Biochemist: Which surface of the target, Roundabout 1 from Desmophyllum pertusum, does this antibody Fv cover?

Target: MAVPPQFTETLDRVIKVTYNSVASISCRVFGFPAPTIVWSRGLVSLPQGRTTITNGTLNISNFSPQDSGTYQCKATNKLGYVRALTTLIYAKPGKNQ

Starting Fv: VH: QVQLQQSGAELVKPGASVKLSCKASGYTFTDYDMYWVKQRPGQGLEWIGEIDTGLGHTNFNEKFKSKATLTVDKSSSTAYMQLSSLTSEDSAVYYCTRGDDLDYWGQGTLVTVSA VL: DIQMTQSPASLSVSVGETVTITCRASENVNYALAWYQQKQGKSPQLLVYAAFKLVDGVPSRFSGSGSGTQYSLKINSLQSEDFGSYYCQHKGDDSYTFGGGTKLEIK

This is the structural model for those sequences.
Amino acid sequence: MAVPPQFTETLDRVIKVTYNSVASISCRVFGFPAPTIVWSRGLVSLPQGRTTITNGTLNISNFSPQDSGTYQCKATNKLGYVRALTTLIYAKPGKNQ
Amino acid sequence: QVQLQQSGAELVKPGASVKLSCKASGYTFTDYDMYWVKQRPGQGLEWIGEIDTGLGHTNFNEKFKSKATLTVDKSSSTAYMQLSSLTSEDSAVYYCTRGDDLDYWGQGTLVTVSA
Amino acid sequence: DIQMTQSPASLSVSVGETVTITCRASENVNYALAWYQQKQGKSPQLLVYAAFKLVDGVPSRFSGSGSGTQYSLKINSLQSEDFGSYYCQHKGDDSYTFGGGTKLEIK
Repeated sequence: MAVPPQFTETLDRVIKVTYNSVASISCRVFGFPAPTIVWSRGLVSLPQGRTTITNGTLNISNFSPQDSGTYQCKATNKLGYVRALTTLIYAKPGKNQ
Repeated sequence: QVQLQQSGAELVKPGASVKLSCKASGYTFTDYDMYWVKQRPGQGLEWIGEIDTGLGHTNFNEKFKSKATLTVDKSSSTAYMQLSSLTSEDSAVYYCTRGDDLDYWGQGTLVTVSA
Repeated sequence: DIQMTQSPASLSVSVGETVTITCRASENVNYALAWYQQKQGKSPQLLVYAAFKLVDGVPSRFSGSGSGTQYSLKINSLQSEDFGSYYCQHKGDDSYTFGGGTKLEIK
């Protein structure tokens, strides 16, 4: 029996990421056939050379201010799609040094 | 270069239907969803809906769900929007635009509904 | 549905002045907000995305800011080519909502 994609866990809407840390966002989806998961940041590519995607989890190493932005997970199968947005914000110096 | 070329202006009678086209070039058509936006003269912008160009899935602004039908022809890299049961409220410029960030826009198609 | 209220609806200003346009959302939009410029007779052009990031090639006199329900576009040292209409836009999970627009006119 085919099932359209659906999120099994809610994505955080805003994630504050500290200097030079790893940002990690998991896109957890159920569907049959298994959905194809694509991460994107719209106009700009994902941080080149510092991004890995494994089992729907986006990891960005050595997070820098230029990596801030709104990221999208889109999960698609032949029955439909779902998507969700997460905004990554660089943590400002002086508050949580 | 990315280009979205829209079909020419339409003058139609109330109650008729019209089908607008948006031909994409300069990129892989199925890599980006296509979006449609309405702008009445002197008015703001309204999102109509979107189509997944690879699989044909659609999502609509509820206001336009019974008004607009979205399709694609992958072999010609062309998206279409049909507007049905036209009234004067449908007179507007209609844009196609690419991707979730709406980064490239067609030139717009003017639809005029006149008795 | 999320409502986007944009102010002012129109503004008359001189070249060289600083302009601020605001956009209020009916609920927290979590920085998922863009700003567009539309010159008369032309298609909209994206200026700012993710509330604060400038599109490549957009002059640095433009800046976006805000959080939660209130966001602003600021134009420092306005130039003659900046006149036109400006729209904010929320990108939701399954919907797109534009503000009502701000027409920026030469004084």

Structural biologist: Mostly a face of beta strands and adjoining loops. It carries the positive charges of R13, K74 and R83, alongside hydrophobic V14, L43 and L85. Every structure here is computed, and so is every verdict on binding; nothing is measured. Antibody residues are marked VH or VL and numbered sequentially along each chain.

Biochemist: VH H57 lies along target K78 to Y81, hydrogen-bonding to the N77 and G80 backbone. VH D101 touches target G42 and L43, and VL N30 meets target R13, V14 and T87. Rate VH H57D+D101Q with VL N30I: helps, hurts, or neutral?

Structural biologist: It hurts predicted binding badly, leaving no reliable pose. Aspartate probably cannot replace the histidine ring, but the mutations can't be judged separately.

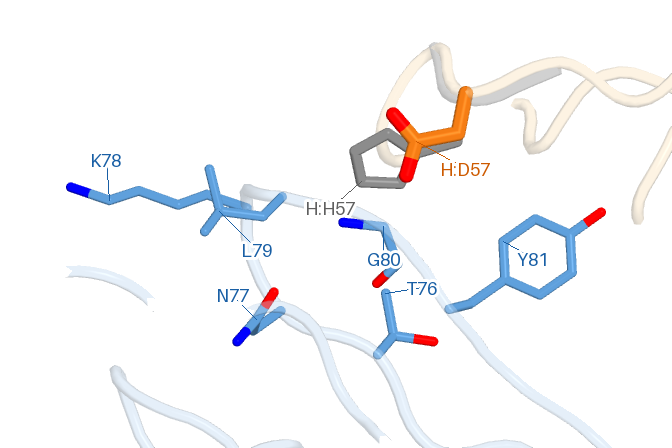
VH H57D overlaid on the earlier pose near target T76 to Y81, with the old side chain gray, the new orange and target residues blue. Dashes in these pictures mark polar contacts in a single prediction; the text counts only contacts that most of the models share.

Biochemist: VH L55, in CDR-H2, just grazes target T76, N77 and K78. Claim: the L55I mutant binds better than the running best. Agree or disagree?

Structural biologist: Disagree; it is predicted to bind far worse, with no dependable placement. Branching nearer the backbone might disturb the loop; such faint contacts don't explain it.

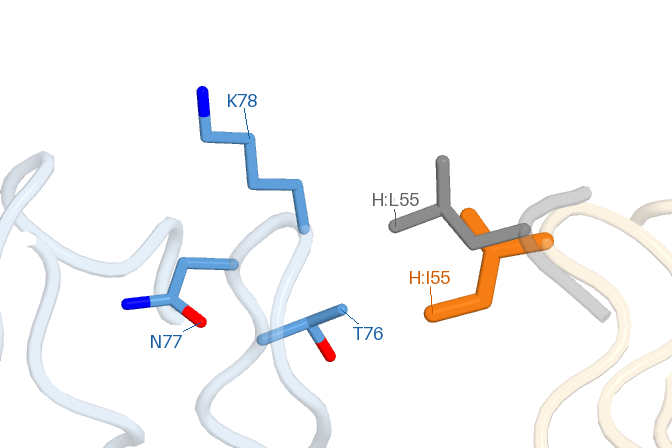
VH L55I beside target T76, N77 and K78.

Biochemist: VL F52 rests on target S68, and VL K91 on target L85. Does VL F52Y+K91V make the association less stable?

Structural biologist: Yes, much less in the prediction, and the pose becomes uncertain. Valine may be too short to reach target L85, though the added hydroxyl could also matter.

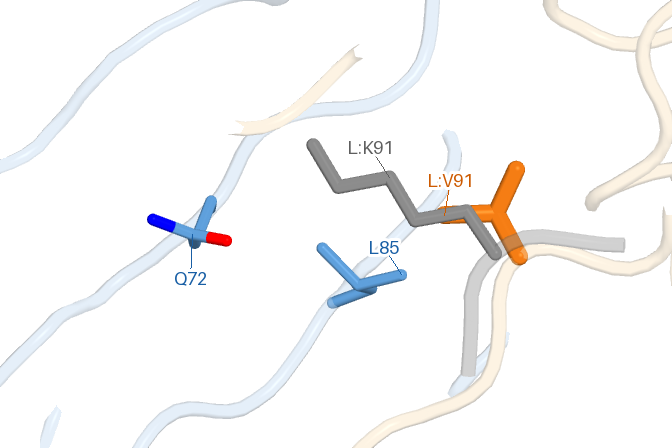
VL K91V near target Q72 and L85.

Biochemist: How would you rate VL K91R, at that same CDR-L3 contact with target L85?

Structural biologist: It helps predicted binding and becomes the running best. Arginine keeps that contact and adds a hydrogen bond to target Q72, probably because its guanidinium reaches farther than lysine's amine.

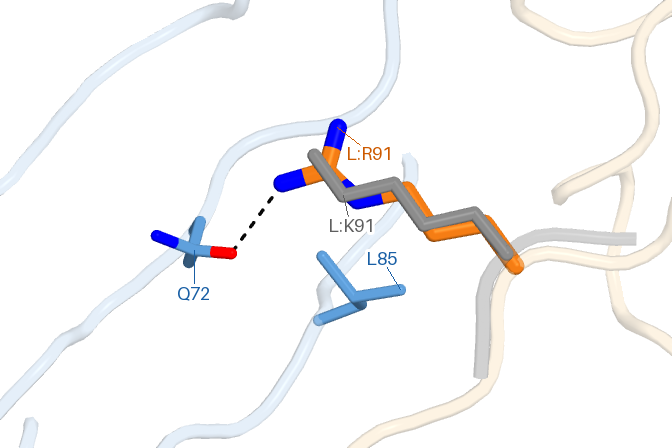
VL K91R with target Q72 and L85.

Biochemist: VH D33 forms a salt bridge with target K74, while VH D100 bonds to target Q72 and R83. VL D93 pairs with target R13 and grips the R83 to L85 stretch. Would you agree that VH D33F+D100M with VL D93N binds better?

Structural biologist: No, the model has it binding worse, in a different pose. VH F33 lies against target R83 and L85, VH M100 against target R41, T70, Q72 and L85, and VL N93 finds no lasting partner. Packing apparently cannot repay the lost salt bridges.

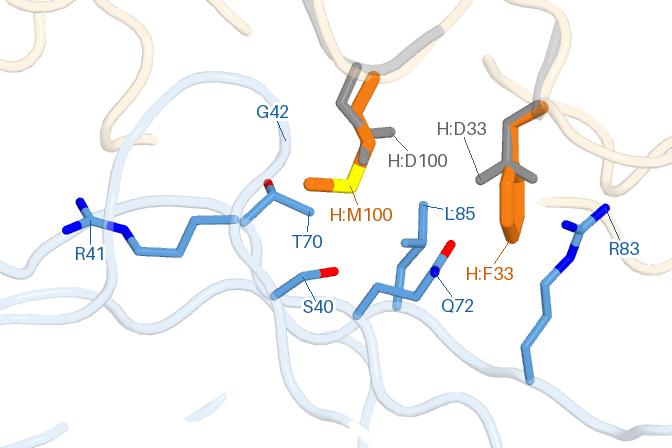
VH D100M+D33F, with the old binder overlaid on the new pose, near target Q72, R83 and L85.

Biochemist: VH Y35 hydrogen-bonds to target R83, which VL D93 also contacts. Does VH Y35I with VL D93Y destabilize the complex?

Structural biologist: Yes, severely by prediction; no convincing pose emerges. Losing a hydroxyl and a negative charge may leave target R83 and R13 short of partners.

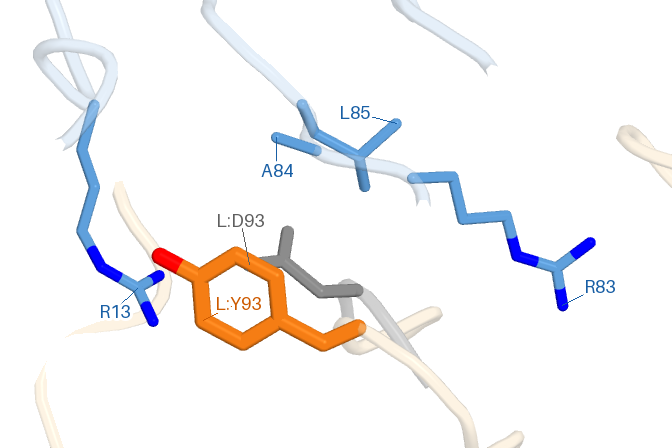
VL D93Y near target R13, R83, A84 and L85.

Biochemist: VL K53 bonds to the backbone of target Q66 and S68, but sits near the like charge of target R41. Rate VL K53I+D93W, which also replaces the partner of target R13.

Structural biologist: It hurts greatly in the model, which cannot place the antibody reliably. Any relief from repulsion seems outweighed by lost polar bonds or tryptophan's bulk.

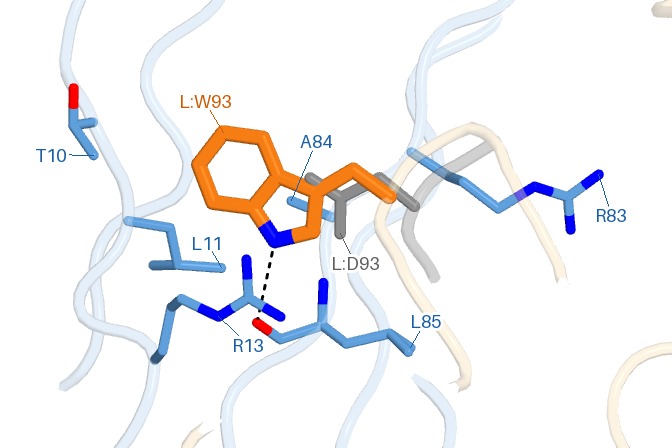
VL D93W near target R13 and R83 to L85.

Biochemist: VL A50 sits against target G69, close to where VL K53 meets target S68. Claim: VL A50L+K53H is the better binder.

Structural biologist: Disagree; expect far weaker binding, without a settled pose. Leucine may crowd the target backbone, and histidine may fall short of lysine's hydrogen bonds.

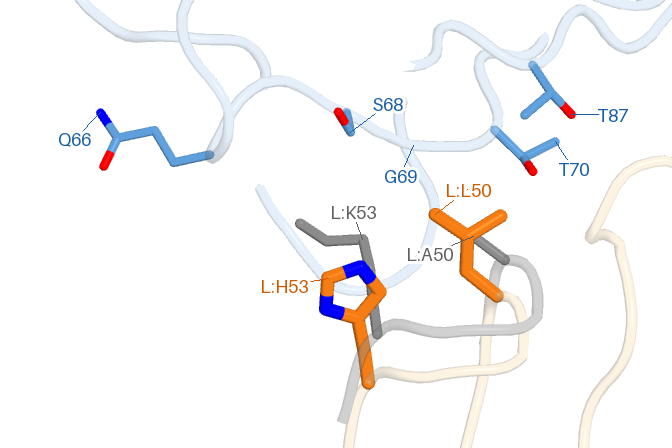
VL A50L+K53H near target Q66, S68 and G69.

Biochemist: Does VL F52I alone, at the contact with target S68, make the association less stable?

Structural biologist: Yes, the computed association is far less stable. Isoleucine keeps no consistent contact, suggesting that phenylalanine's reach and flat face suit this edge.

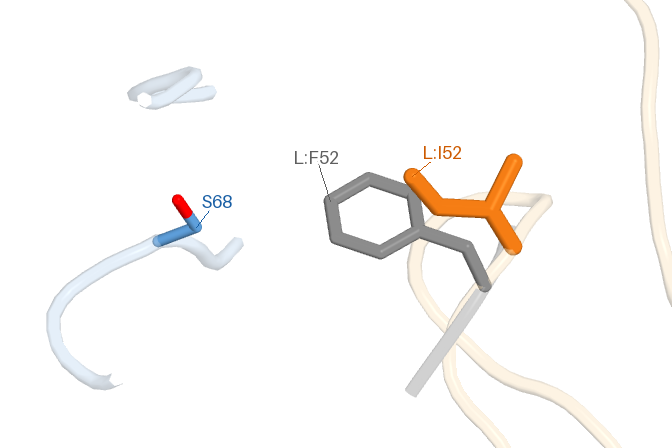
VL F52I beside target S68.

Biochemist: VH D100 bonds to target Q72 and R83, and VL G92 only brushes target L85. Does VH D100I with VL G92R help or hurt?

Structural biologist: It hurts predicted binding heavily, and no trustworthy pose remains. Removing an acid while adding a base plausibly suits this positive surface poorly.

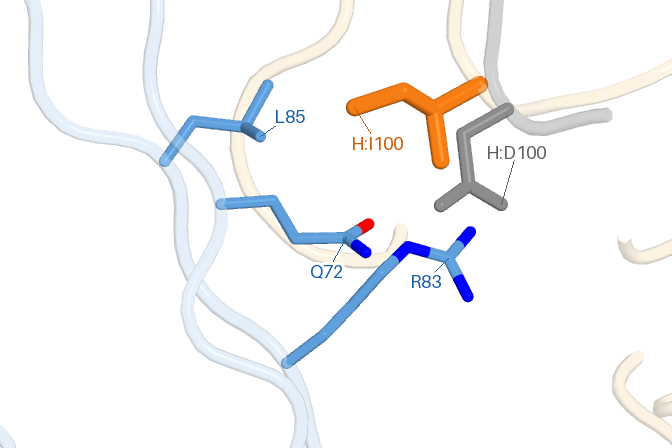
VH D100I near target Q72, R83 and L85.

Biochemist: VH L55 skims target T76 and N77, while VL Y31 covers target V14, T87 and I89. Agree or disagree: VH L55R with VL Y31V binds better?

Structural biologist: Disagree; the prediction is far worse, with the pose unresolved. Valine probably cannot span that patch, and arginine may be unwelcome near the target's lysines.

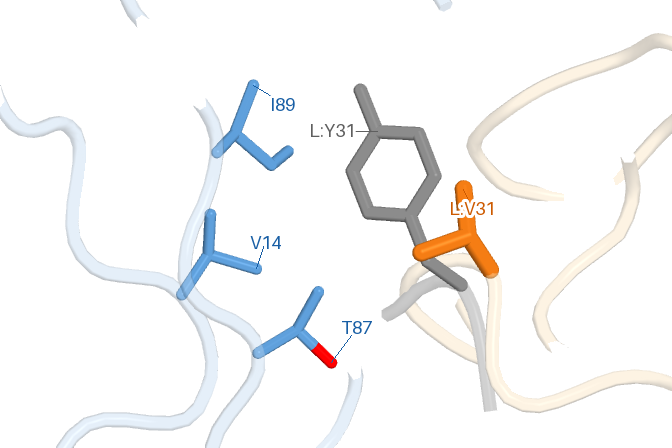
VL Y31V near target V14, T87 and I89.

Biochemist: Like VH L55, VL A32 and D94 make only glancing contacts, A32 with target T70, L85 and T87, and D94 with target R83. Does VH L55Y with VL A32V+D94N loosen the association?

Structural biologist: No, the modelled association becomes more stable, making this the running best. VH Y55 lies against target T76 to K78, VL V32 meets target T70 and L85, and VL N94 stays marginal. VH D100 loses its bridge to target R83, and VL K53 its packing against target S68. Filling loose spots probably compensates, though no single mutation can be credited.

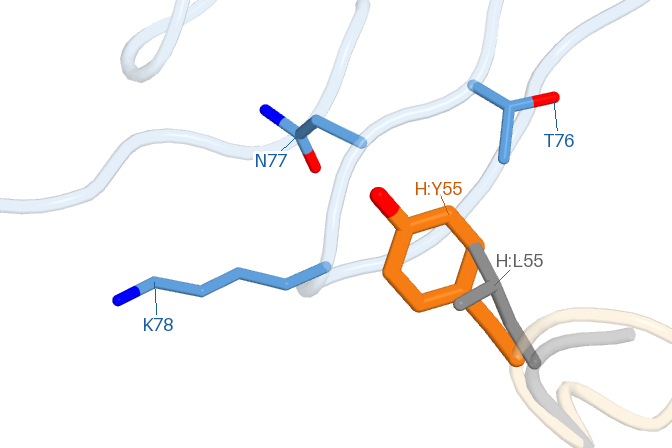
VH L55Y with target T76, N77 and K78.

Biochemist: VH Y55 now covers target T76 to K78, VL Y31 spans target V14, T87 and I89, and framework VL Y49 touches target L43. Rate VH Y55S with VL Y31I+Y49I.

Structural biologist: It hurts a great deal in the prediction. VH S55 loses steady contact and VL I31 keeps only target T87. VL I49 still reaches target L43, but VL L46 no longer does. The smaller side chains likely cover too little surface.

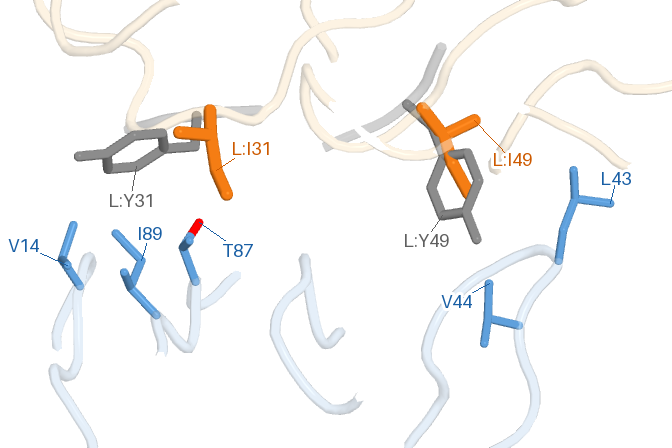
VL Y31I+Y49I near target V14, L43, T87 and I89.

Biochemist: VH G54 has no steady contact, and VH D101 touches target G42 and L43, bonding to the latter's backbone. Claim: VH G54S+D101E beats the running best.

Structural biologist: Agree, it is predicted to bind better and becomes the running best. VH S54 has no steady contact either, VH E101 keeps the packing without the hydrogen bond, and VL Y49 gains target G42. These contacts don't clearly explain the gain.

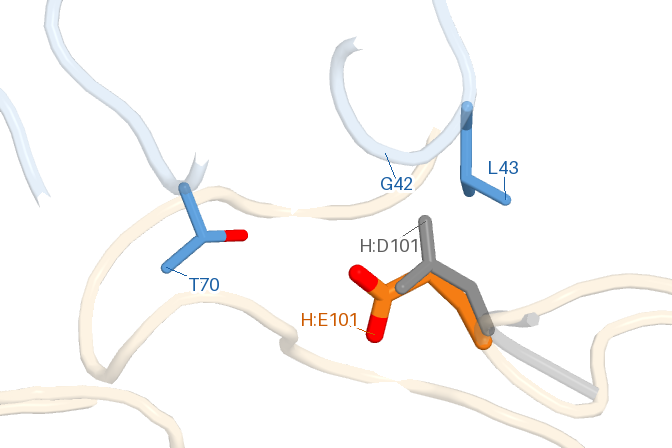
VH D101E near target G42, L43 and T70.

Biochemist: By now VH Y35 only grazes target R83, and VH D100 hydrogen-bonds to target Q72. Does VH Y35W+D100Y make the complex less stable?

Structural biologist: Yes, it is predicted to be less stable. VH W35 has no lasting contact, and VH Y100 merely skims target S40 and Q72. Target R83 gains VH D33 and VL Y96 as partners, but VL R91 slips off target L85. The larger rings may fit poorly, costing the bond to target Q72.

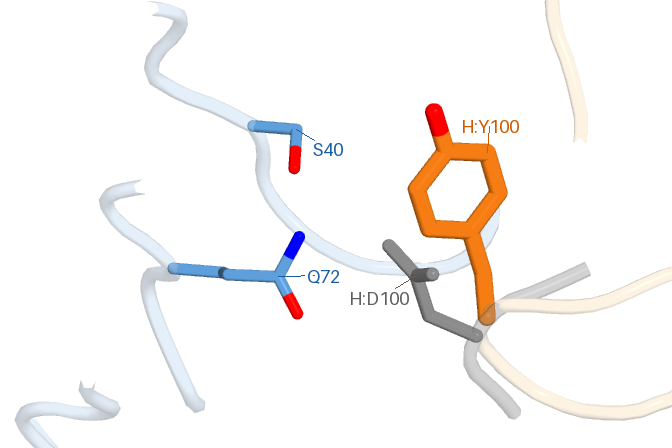
VH D100Y near target S40 and Q72.

Biochemist: VH D33 pairs with target K74, VH H57 lines target N77 to Y81, and VL Y49 covers target G42 and L43. What is your rating for VH D33R+H57D with VL Y49S?

Structural biologist: It hurts sharply in the model, leaving no credible pose. Arginine would face a like charge and two rings disappear; any of these could be responsible.

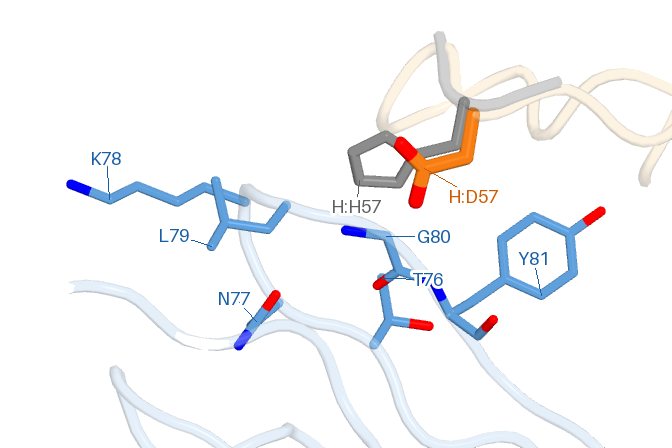
VH H57D overlaid on the earlier pose near target T76 to Y81.

Biochemist: VH D52 also forms a salt bridge with target K74, near the loop that VH H57 holds. Claim: VH D52E+H57F binds better.

Structural biologist: Disagree; predicted binding is about equal, so the running best stays. VH E52 trades the bridge for contact with target Y81. VH F57 still covers target K78 to Y81, without the backbone hydrogen bonds. Ring packing may matter more than those bonds, unless the mutations offset each other.

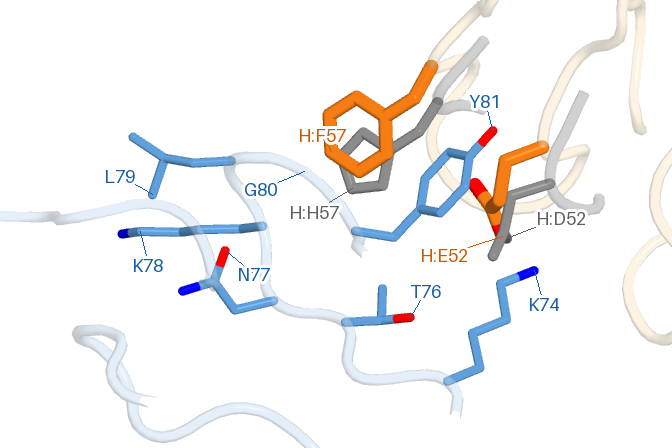
VH H57F+D52E near target K74 and T76 to Y81.

Biochemist: Which design comes out best overall?

Structural biologist: The one carrying VH G54S+L55Y+D101E and VL A32V+K91R+D94N. It is predicted to bind far better than the start, with a confidently modelled interface.

Final Fv: VH: QVQLQQSGAELVKPGASVKLSCKASGYTFTDYDMYWVKQRPGQGLEWIGEIDTSYGHTNFNEKFKSKATLTVDKSSSTAYMQLSSLTSEDSAVYYCTRGDELDYWGQGTLVTVSA VL: DIQMTQSPASLSVSVGETVTITCRASENVNYVLAWYQQKQGKSPQLLVYAAFKLVDGVPSRFSGSGSGTQYSLKINSLQSEDFGSYYCQHRGDNSYTFGGGTKLEIK

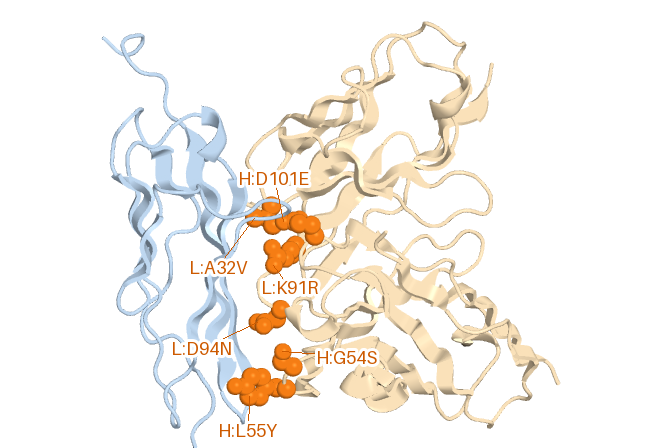
The final complex, target pale blue and binder pale orange, with side chains that differ from the start as orange spheres.

Biochemist: So what does this target want from a binder?

Structural biologist: The predictions favor acids facing its positive charges: VH D33 and D52 at target K74, VH E50 at target R83, and VL D93 at target R13. Target Q72 takes hydrogen bonds from VH D100 and VL R91, the only mutation shown to help by itself.

They also favor rings around the edges: VH Y55 and histidine or perhaps phenylalanine at VH 57 along target T76 to Y81, VL Y31 over target V14, T87 and I89, VL F52 at target S68, and VL Y49 beside VH E101 at target L43.

They disfavor isoleucine at VH 55 or VL 52. Less certainly, because those mutations came in groups, they argue against shrinking the rings, replacing VL K53, or swapping the interface acids for hydrophobic or positive side chains.